Engineer: The target is the tRNA (cytidine/uridine-2'-O-)-methyltransferase TrmJ from Comamonadaceae.

Target sequence: MQTRFVLIQTSHAGNVGGVARAMKVMGFDDLVLVQPRWANVLRREETIQRASGANDVLARARIVDTLDEALDGMSHLCATAMTPRDFGPPTRSPREHFTGLLGAGEPPGGVAFLFGSERFGMRNEDVYRCHVALSIPTAPGFGSLNLAAAVQLIAYDWRLALGGFEAPPVVADRAQADAKALSGMLDHLEQALVAVDFLDPAAPKKLMPRLNQLFNRAAPSDEEVHILRGVAKAMLQTAEKAKR

Starting binder: MTIEELEIAKQAKINLRTLLLNIIDIFQPHLGNKGLMTKSDEEFVRWLQEEAEALRIEIQALAAEIRRQQ

Co-folded model of the target and the binder:
């Protein structure tokens, strides 16, 4: 199944670069521009700078004269719209629509997401050609959404519907210890290590700075901090018994 | 050394080894994460592991000495 992003009459080079980056973050690379304001928009410095790391998406991108050319090979067309049109396709949120589309029988051969100009959005005649109008839910009274941001949200929801990417492992169910807790633990560990002659305060060999940096990166939980402090306490108690 | 003195020395080494093992366990999920752990960090964790192993051997020697005096 093919996924295409179509930008119709886009007027700002920075937004084209931002769209390419948003697409690549979600693993998409089929970008088509219909009648952009600048015929050389893909080569403009601002576009290239904003795409940063997504220049391969720009290199594959096409500029075409008509919407028909942009839609070649696409079987499911998604308009983007902030408000419903009287005679347009049904309006749905991206998540609502994608769940139904991929849960139905045979999936579409190609899905195209269509975005209008930054100032005027999509023309009614273009929306009327689509199977659905996607409306991103926003806070009441403030629905102005930048073009690249809209692409990012739709690309994210579409990637999730397709099965997503693996997220980094997360240590659920445990609160991360704050900086004060970590500092108190490190002071306690230092006292214990000195008390058992593992750390010589006259020649510390940077043990405590190395532990501090590693713990900062490892981000231990409150429970892990409590365990280490309990061991440090036991070390101090045993060292005191040895002095008697 | 008395048996009591040997038991205290053994417990001190057990406590230190427990500390080192708990520190190693906190870092274990992050080993191999190039964005989080440097080569120097991995060498430091390996050093902690070597210190914990040395302590295990010392604890065994103290346990054997205590048993011999009983």
């Amino acid at each position: 199944m093919q996924t295409r992003f179509v930008l119709i009459q886009t007027s700002h080079a920075g937004n084209v670069g931002g769209v390419a980056r948003a697409m690549k973050v979600m693993g998409f690379d089929d970008l088509v521009l219909v009648q952009p304001r600048w015929a050389n928009v893909l080569r403009r410095e601002e576009t290239i700078q904003r795409a940063s790391g997504a220049n391969d998406v720009l290199a594959r991108a096409r500029i075409v004269d008509t919407l028909d050319e942009a839609l070649d090979g696409m079987s499911h067309l998604c308009a983007t719209a902030m408000t419903p049109r009287d005679f347009g396709p049904p309006t749905r949120s991206p998540r609502e629509h994608f769940t139904g589309l991929l849960g139905a029988g045979e999936p579409p051969g190609g899905v195209a997401f269509l975005f209008g100009s930054e100032r005027f959005g999509m023309r009614n005649e273009d929306v009327y050609r689509c199977h659905v109008a996607l409306s991103i839910p926003t806070a009441p009274g403030f629905g102005s959404l930048n073009l690249a941001a809209a692409v990012q949200l739709i690309a994210y929801d579409w990637r999730l519907a397709l099965g997503g990417f693996e997220a980094p492992p997360v240590v659920a169910d445990r609160a991360q210890a704050d900086a004060k807790a970590l500092s108190g633990m490190l002071d306690h560990l230092e006292q214990a290590l000195v008390a058992v002659d593992f750390l010589d305060p006259a020649a510390p060999k940077k043990l405590m700075p190395r532990l501090n940096q590693l713990f900062n990166r490892a981000a231990p939980s409150d429970e892990e901090v409590h365990i280490l402090r309990g061991v440090a306490k036991a070390m101090l108690q045993t060292a005191e018994k040895a002095k008697r | 050394m008395t048996i009591e003195e040997l038991e205290i020395a053994k417990q001190a080494k057990i406590n230190l080894r427990t500390l080192l093992l708990n520190i190693i366990d906190i870092f274990q999920p992050h080993l191999g994460n190039k964005g989080l752990m440097t080569k120097s960090d991995e060498e430091f964790v390996r050093w902690l592991q070597e210190e914990a192993e040395a302590l295990r051997i010392e604890i065994q020697a103290l346990a054997a000495e205590i048993r011999r005096q009983q």

Analyst: Every structure and binding effect discussed here is a model's prediction, and none should be taken as an experimental result.

Engineer: Round one changes the binder's Asp41 to Ser. What happens?

Analyst: The mutation is predicted to be strongly deleterious. In the starting design, Asp41 sits on the binder's second helix, resting against the target's Leu214 and forming a salt bridge with its Arg217. The serine variant has no reliable modelled placement on the target. Serine is shorter and uncharged, so losing the salt bridge is a plausible cause. The starting design remains the incumbent, our best so far.

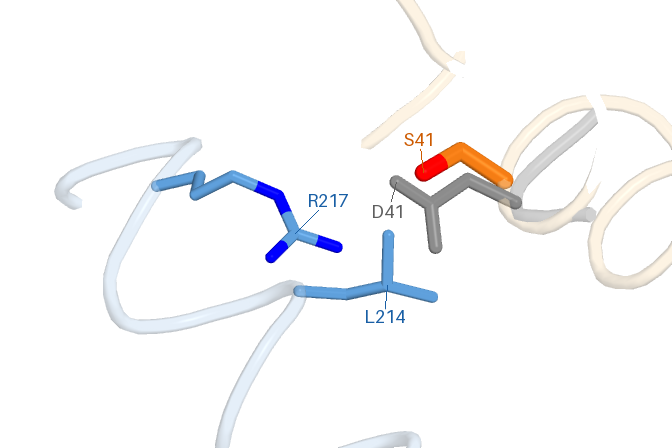
Asp41 to Ser is laid onto the earlier design's pose beside Leu214 and Arg217, with the old side chain gray, the new one orange and target residues blue. These views use one predicted model apiece and draw its polar contacts as dashes; the text follows the consensus of the predictions, so the two can differ.

Engineer: Round two is Leu36 to Pro, in the loop between the binder's helices.

Analyst: This one is predicted to be beneficial. Leu36 lies against the target's Arg217 and hydrogen-bonds to it through the backbone, whereas proline has no lasting contact with the target. The binder's Met37 also leaves the target's Leu214, while its Ile8 picks up the target's Lys241. These contacts don't readily explain the gain, though proline may stiffen the loop in a useful shape. Pro36 is carried forward.

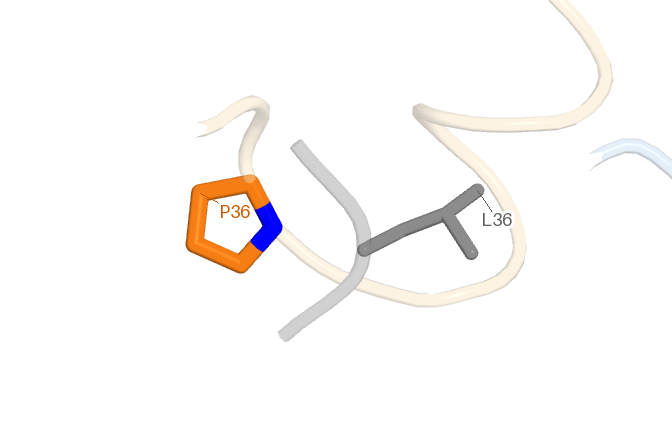
Leu36 to Pro is shown with the old binder laid onto the new pose and no target residue close enough to draw.

Engineer: What about Gln69 to Arg in round three?

Analyst: The predicted effect is neutral. Position 69 is at the far end of the second helix, and neither side chain engages the target consistently. Elsewhere, the binder's Lys34 gains a hydrogen bond to the backbone of the target's Arg217, with no evident payoff. The incumbent keeps Gln69.

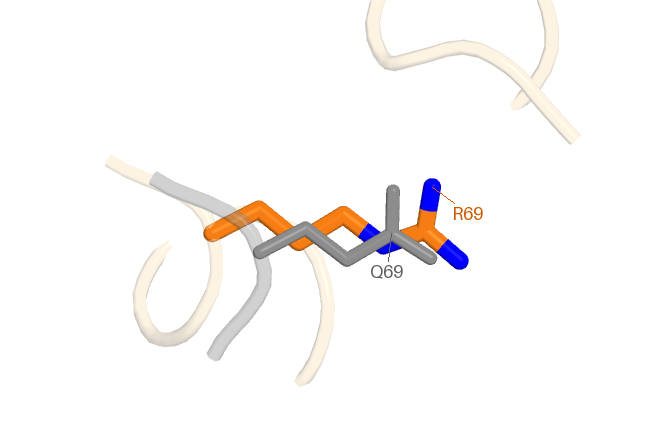
Gln69 to Arg is shown with no target residue near enough to appear.

Engineer: Round four takes Leu19 to Tyr.

Analyst: Tyrosine is predicted to be severely deleterious. Leu19, on the binder's first helix, nestles among the target's Leu189, Leu193, Val231 and Met235, and the variant finds no trustworthy binding position. A large ring tipped with a hydroxyl probably fits badly in that hydrophobic pocket. Leucine stays.

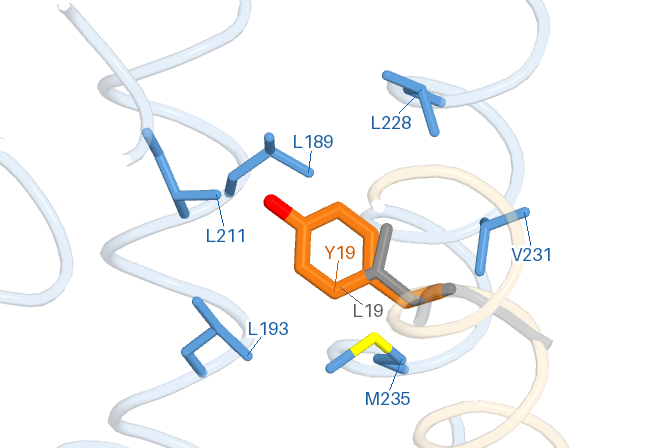
Leu19 to Tyr is laid onto the earlier design's pose among the target's Leu189, Leu193, Leu211, Leu228, Val231 and Met235.

Engineer: And Leu19 to Val, in round five?

Analyst: That is also predicted to be strongly deleterious, again with no dependable pose. Valine is hydrophobic, but it is shorter and branches close to the backbone, which helices tolerate less well. It may fail to reach the target's Leu189 and Leu193 as leucine does. Hydrophobicity alone seems insufficient here, and the incumbent stands.

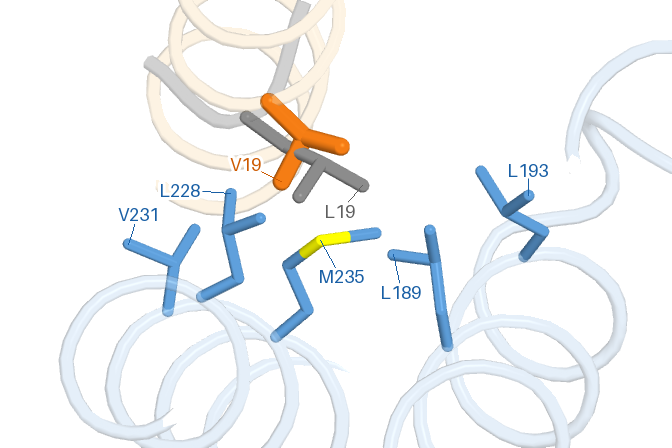
Leu19 to Val is shown with the target's Leu189, Leu193, Leu228, Val231 and Met235.

Engineer: Round six changes Ala12 to Ser, on the same helix.

Analyst: Serine is predicted to be beneficial. Ala12 only grazes the target's Thr238, and Ser12 brushes both Thr238 and Val196. A small hydroxyl might suit a spot between polar and nonpolar neighbors, but no hydrogen bond to the target appears, so the contacts explain little. Ser12 joins Pro36 in the incumbent.

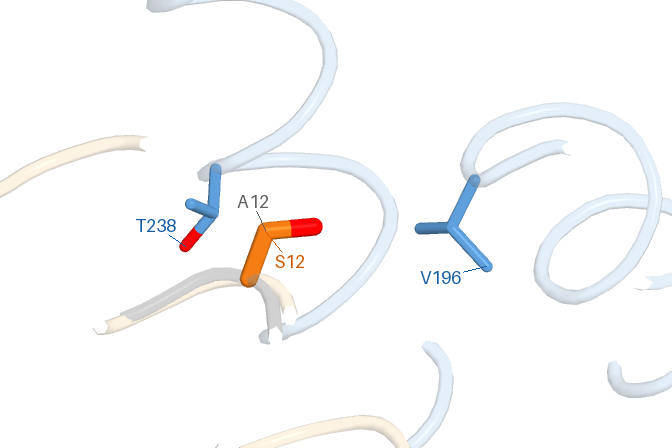
Ala12 to Ser is shown beside the target's Val196 and Thr238.

Engineer: How does His30 to Trp fare in round seven?

Analyst: It is predicted to be deleterious. His30, at the end of the first helix, leans on the target's Ala218 and hydrogen-bonds to both that residue's backbone and the target's Glu224. Tryptophan lies against Arg217 and Ala218 but makes neither bond. The extra ring surface apparently cannot replace those polar interactions, so histidine is retained.

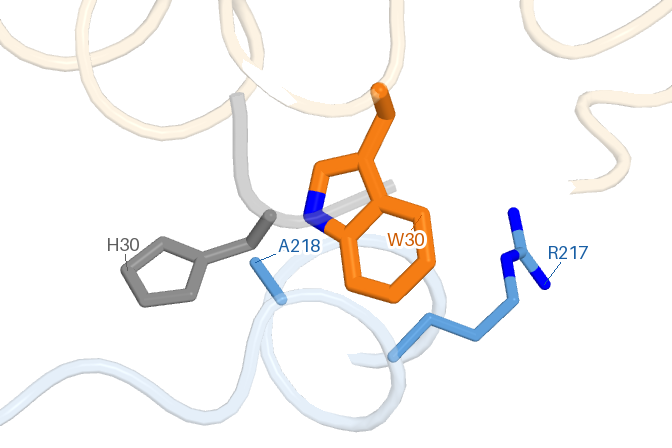
His30 to Trp is shown near the target's Arg217 and Ala218, with the old binder laid onto the new pose.

Engineer: Round eight is Ser12 to Asn.

Analyst: The prediction is strongly deleterious. Where serine lightly touches the target's Val196 and Thr238, asparagine presses on Thr238 and no longer touches Val196. Its bulkier amide may be crowded there without finding a hydrogen-bond partner, although the contacts alone don't account for so large a drop. Ser12 stays.

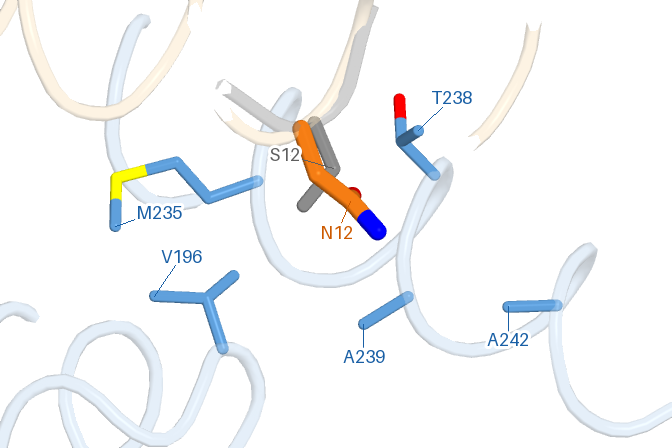
Ser12 to Asn is shown with the target's Val196, Met235, Thr238, Ala239 and Ala242.

Engineer: In round nine, Glu51 to Asp, on the second helix?

Analyst: Aspartate is predicted to be deleterious. Glu51 rests against the target's Phe198, while Asp51 hardly reaches it. The charge is unchanged, which suggests that glutamate's extra methylene matters, giving the aromatic ring some nonpolar surface to lie on. The incumbent keeps Glu51.

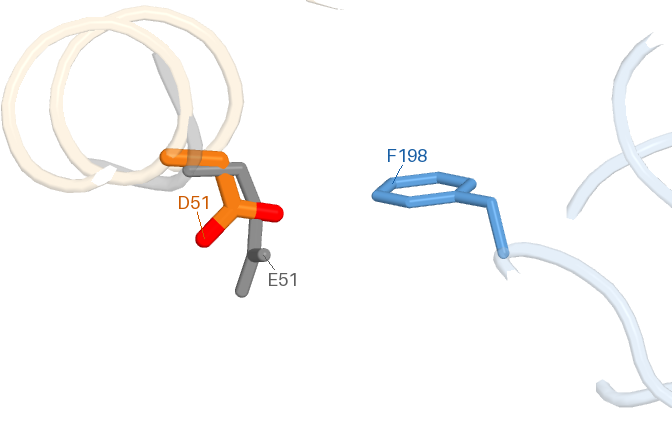
Glu51 to Asp is shown next to the target's Phe198.

Engineer: Round ten takes Ser12 to Met.

Analyst: This mutation is predicted to be deleterious, though less so than asparagine. Methionine replaces serine's glancing touches with real packing on the target's Val196, Thr238 and Ala239, yet the design fares worse. Both larger residues lose to serine, so space is probably tight, with flexible, nonpolar methionine perhaps adapting better than the amide. Serine remains.

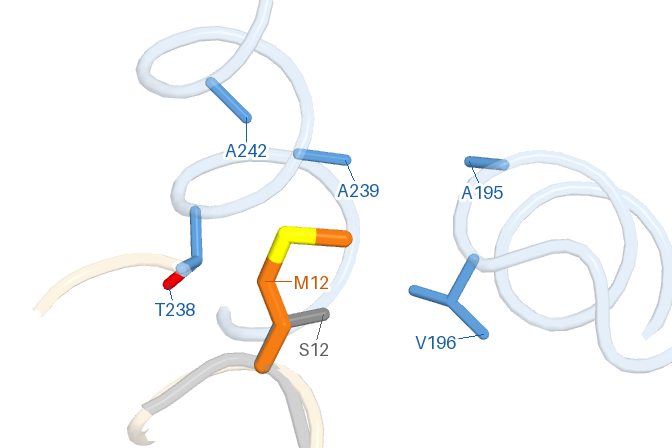
Ser12 to Met is shown with the target's Ala195, Val196, Thr238, Ala239 and Ala242, with the old binder laid onto the new pose.

Engineer: What does Glu50 to Asp do in round eleven?

Analyst: It is predicted to be neutral. Neither residue at this second-helix position holds a contact with the target. The same shortening is costly next door at position 51, presumably because that side chain does meet the target. The incumbent is unchanged.

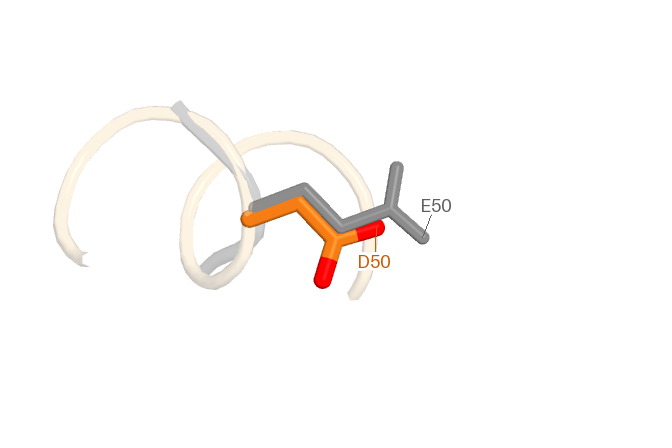
Glu50 to Asp is shown with no target residue close enough to draw.

Engineer: Round twelve changes Gln11 to Tyr, on the first helix.

Analyst: A strongly deleterious effect is predicted. Gln11 lies against the target's Thr238, which tyrosine only skims. The rigid ring may be unable to settle where the flexible glutamine does, though that seems a small change for such a large loss. A new salt bridge between the binder's Asp41 and the target's Arg210 does not rescue the design, and Gln11 is kept.

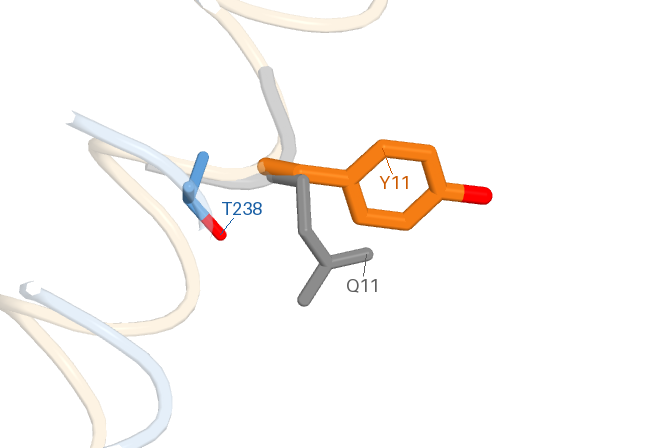
Gln11 to Tyr is shown beside the target's Thr238.

Engineer: Round thirteen is Leu19 to Asn.

Analyst: Asparagine is predicted to be severely deleterious, and the binder cannot be placed with confidence. It is close to leucine in size, but would put a polar amide among the target's Leu189, Leu193, Val231 and Met235. Taken with tyrosine and valine, this suggests that the pocket needs both leucine's shape and its nonpolar character. Leu19 stays.

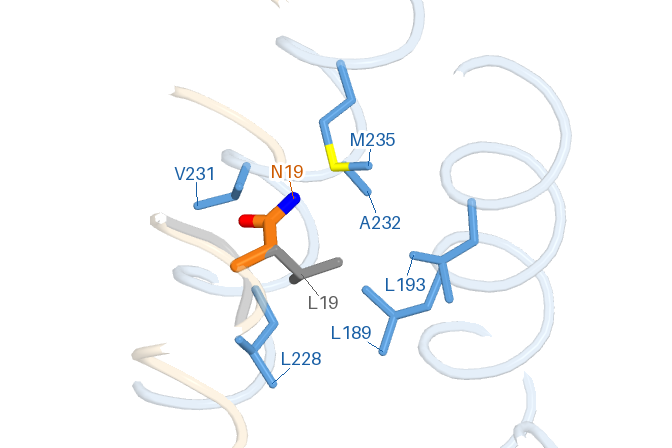
Leu19 to Asn is laid onto the earlier design's pose among the target's Leu189, Leu193, Leu228, Val231, Ala232 and Met235.

Engineer: And Pro29 to Lys, in round fourteen?

Analyst: Lysine is predicted to be strongly beneficial. Pro29, late in the first helix, has no persistent contact with the target, while Lys29 forms a salt bridge with the target's Glu224. Its neighbors adjust too: the binder's His30 now packs against Glu224 and gives up its hydrogen bond to the backbone of the target's Ala218, and the binder's Leu31 settles onto Ala218. The charge pairing probably helps, and removing proline may also let the helix end more regularly. Lys29 enters the incumbent.

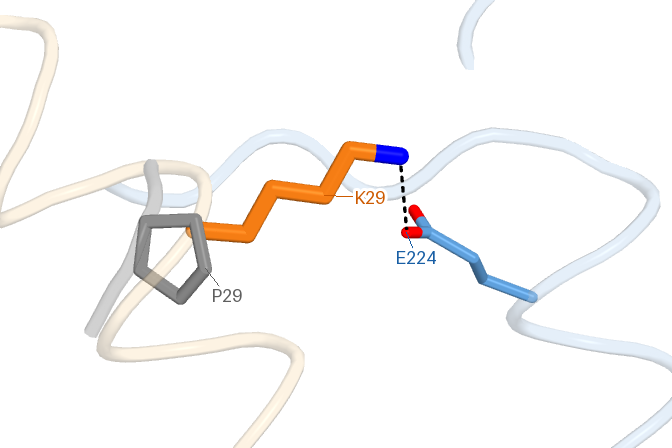
Pro29 to Lys is shown with the target's Glu224.

Engineer: Round fifteen brings Glu50 to Asp again, now with Lys29 present.

Analyst: Once more the mutation is predicted to be neutral. Neither glutamate nor aspartate makes a steady contact with the target, so Glu50 is left in place.

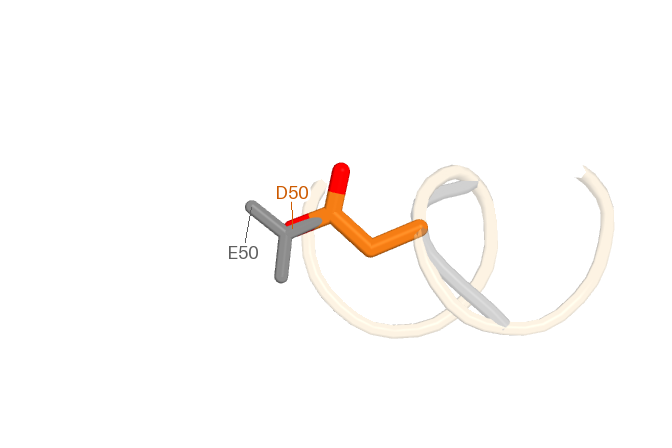
Glu50 to Asp is shown in the Lys29 design, with no target residue near enough to appear.

Engineer: Which design comes out best overall?

Analyst: The one combining Ala12 to Ser, Pro29 to Lys and Leu36 to Pro. It is predicted to be far better than the start, and its interface is modelled with confidence.

Final binder: MTIEELEIAKQSKINLRTLLLNIIDIFQKHLGNKGPMTKSDEEFVRWLQEEAEALRIEIQALAAEIRRQQ

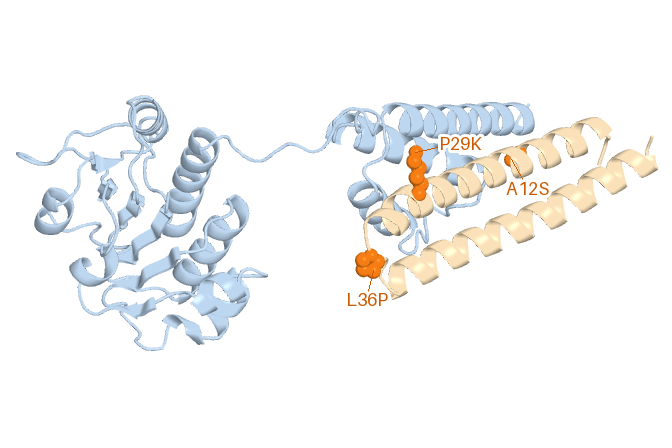
The whole final complex is shown with the target pale blue, the binder pale orange and the side chains that differ from the start as orange spheres.

Engineer: So what does this target want from a binder?

Analyst: The predictions favor a hydrophobic center with well-matched polar edges. The binder's Leu19 fills the pocket formed by the target's Leu189, Leu193, Val231 and Met235. Around it, though untested by mutation, the binder's Leu16, Leu20, Ile23, Ile26, Phe27, Phe44 and Trp47 cover nonpolar surface that includes the target's Phe198, Leu211, Leu214 and Phe215, and its Asn15 hydrogen-bonds to the target's Ala234 and Thr238.

At the edges, the predictions favor Asp41 opposite the target's Arg217, and Lys29 with hydrogen-bonding His30 opposite its Glu224. They also prefer a small serine at binder position 12, flexible glutamine at 11, the reach of glutamate at 51 and proline at loop position 36. The mutations tried at 50 and 69, which lack steady target contacts, make little difference. They argue against changing Leu19's shape or polarity, removing the charge at 41, shortening 51, or adding bulk at 11, 12 or 30, even where the larger side chain touches more of the target.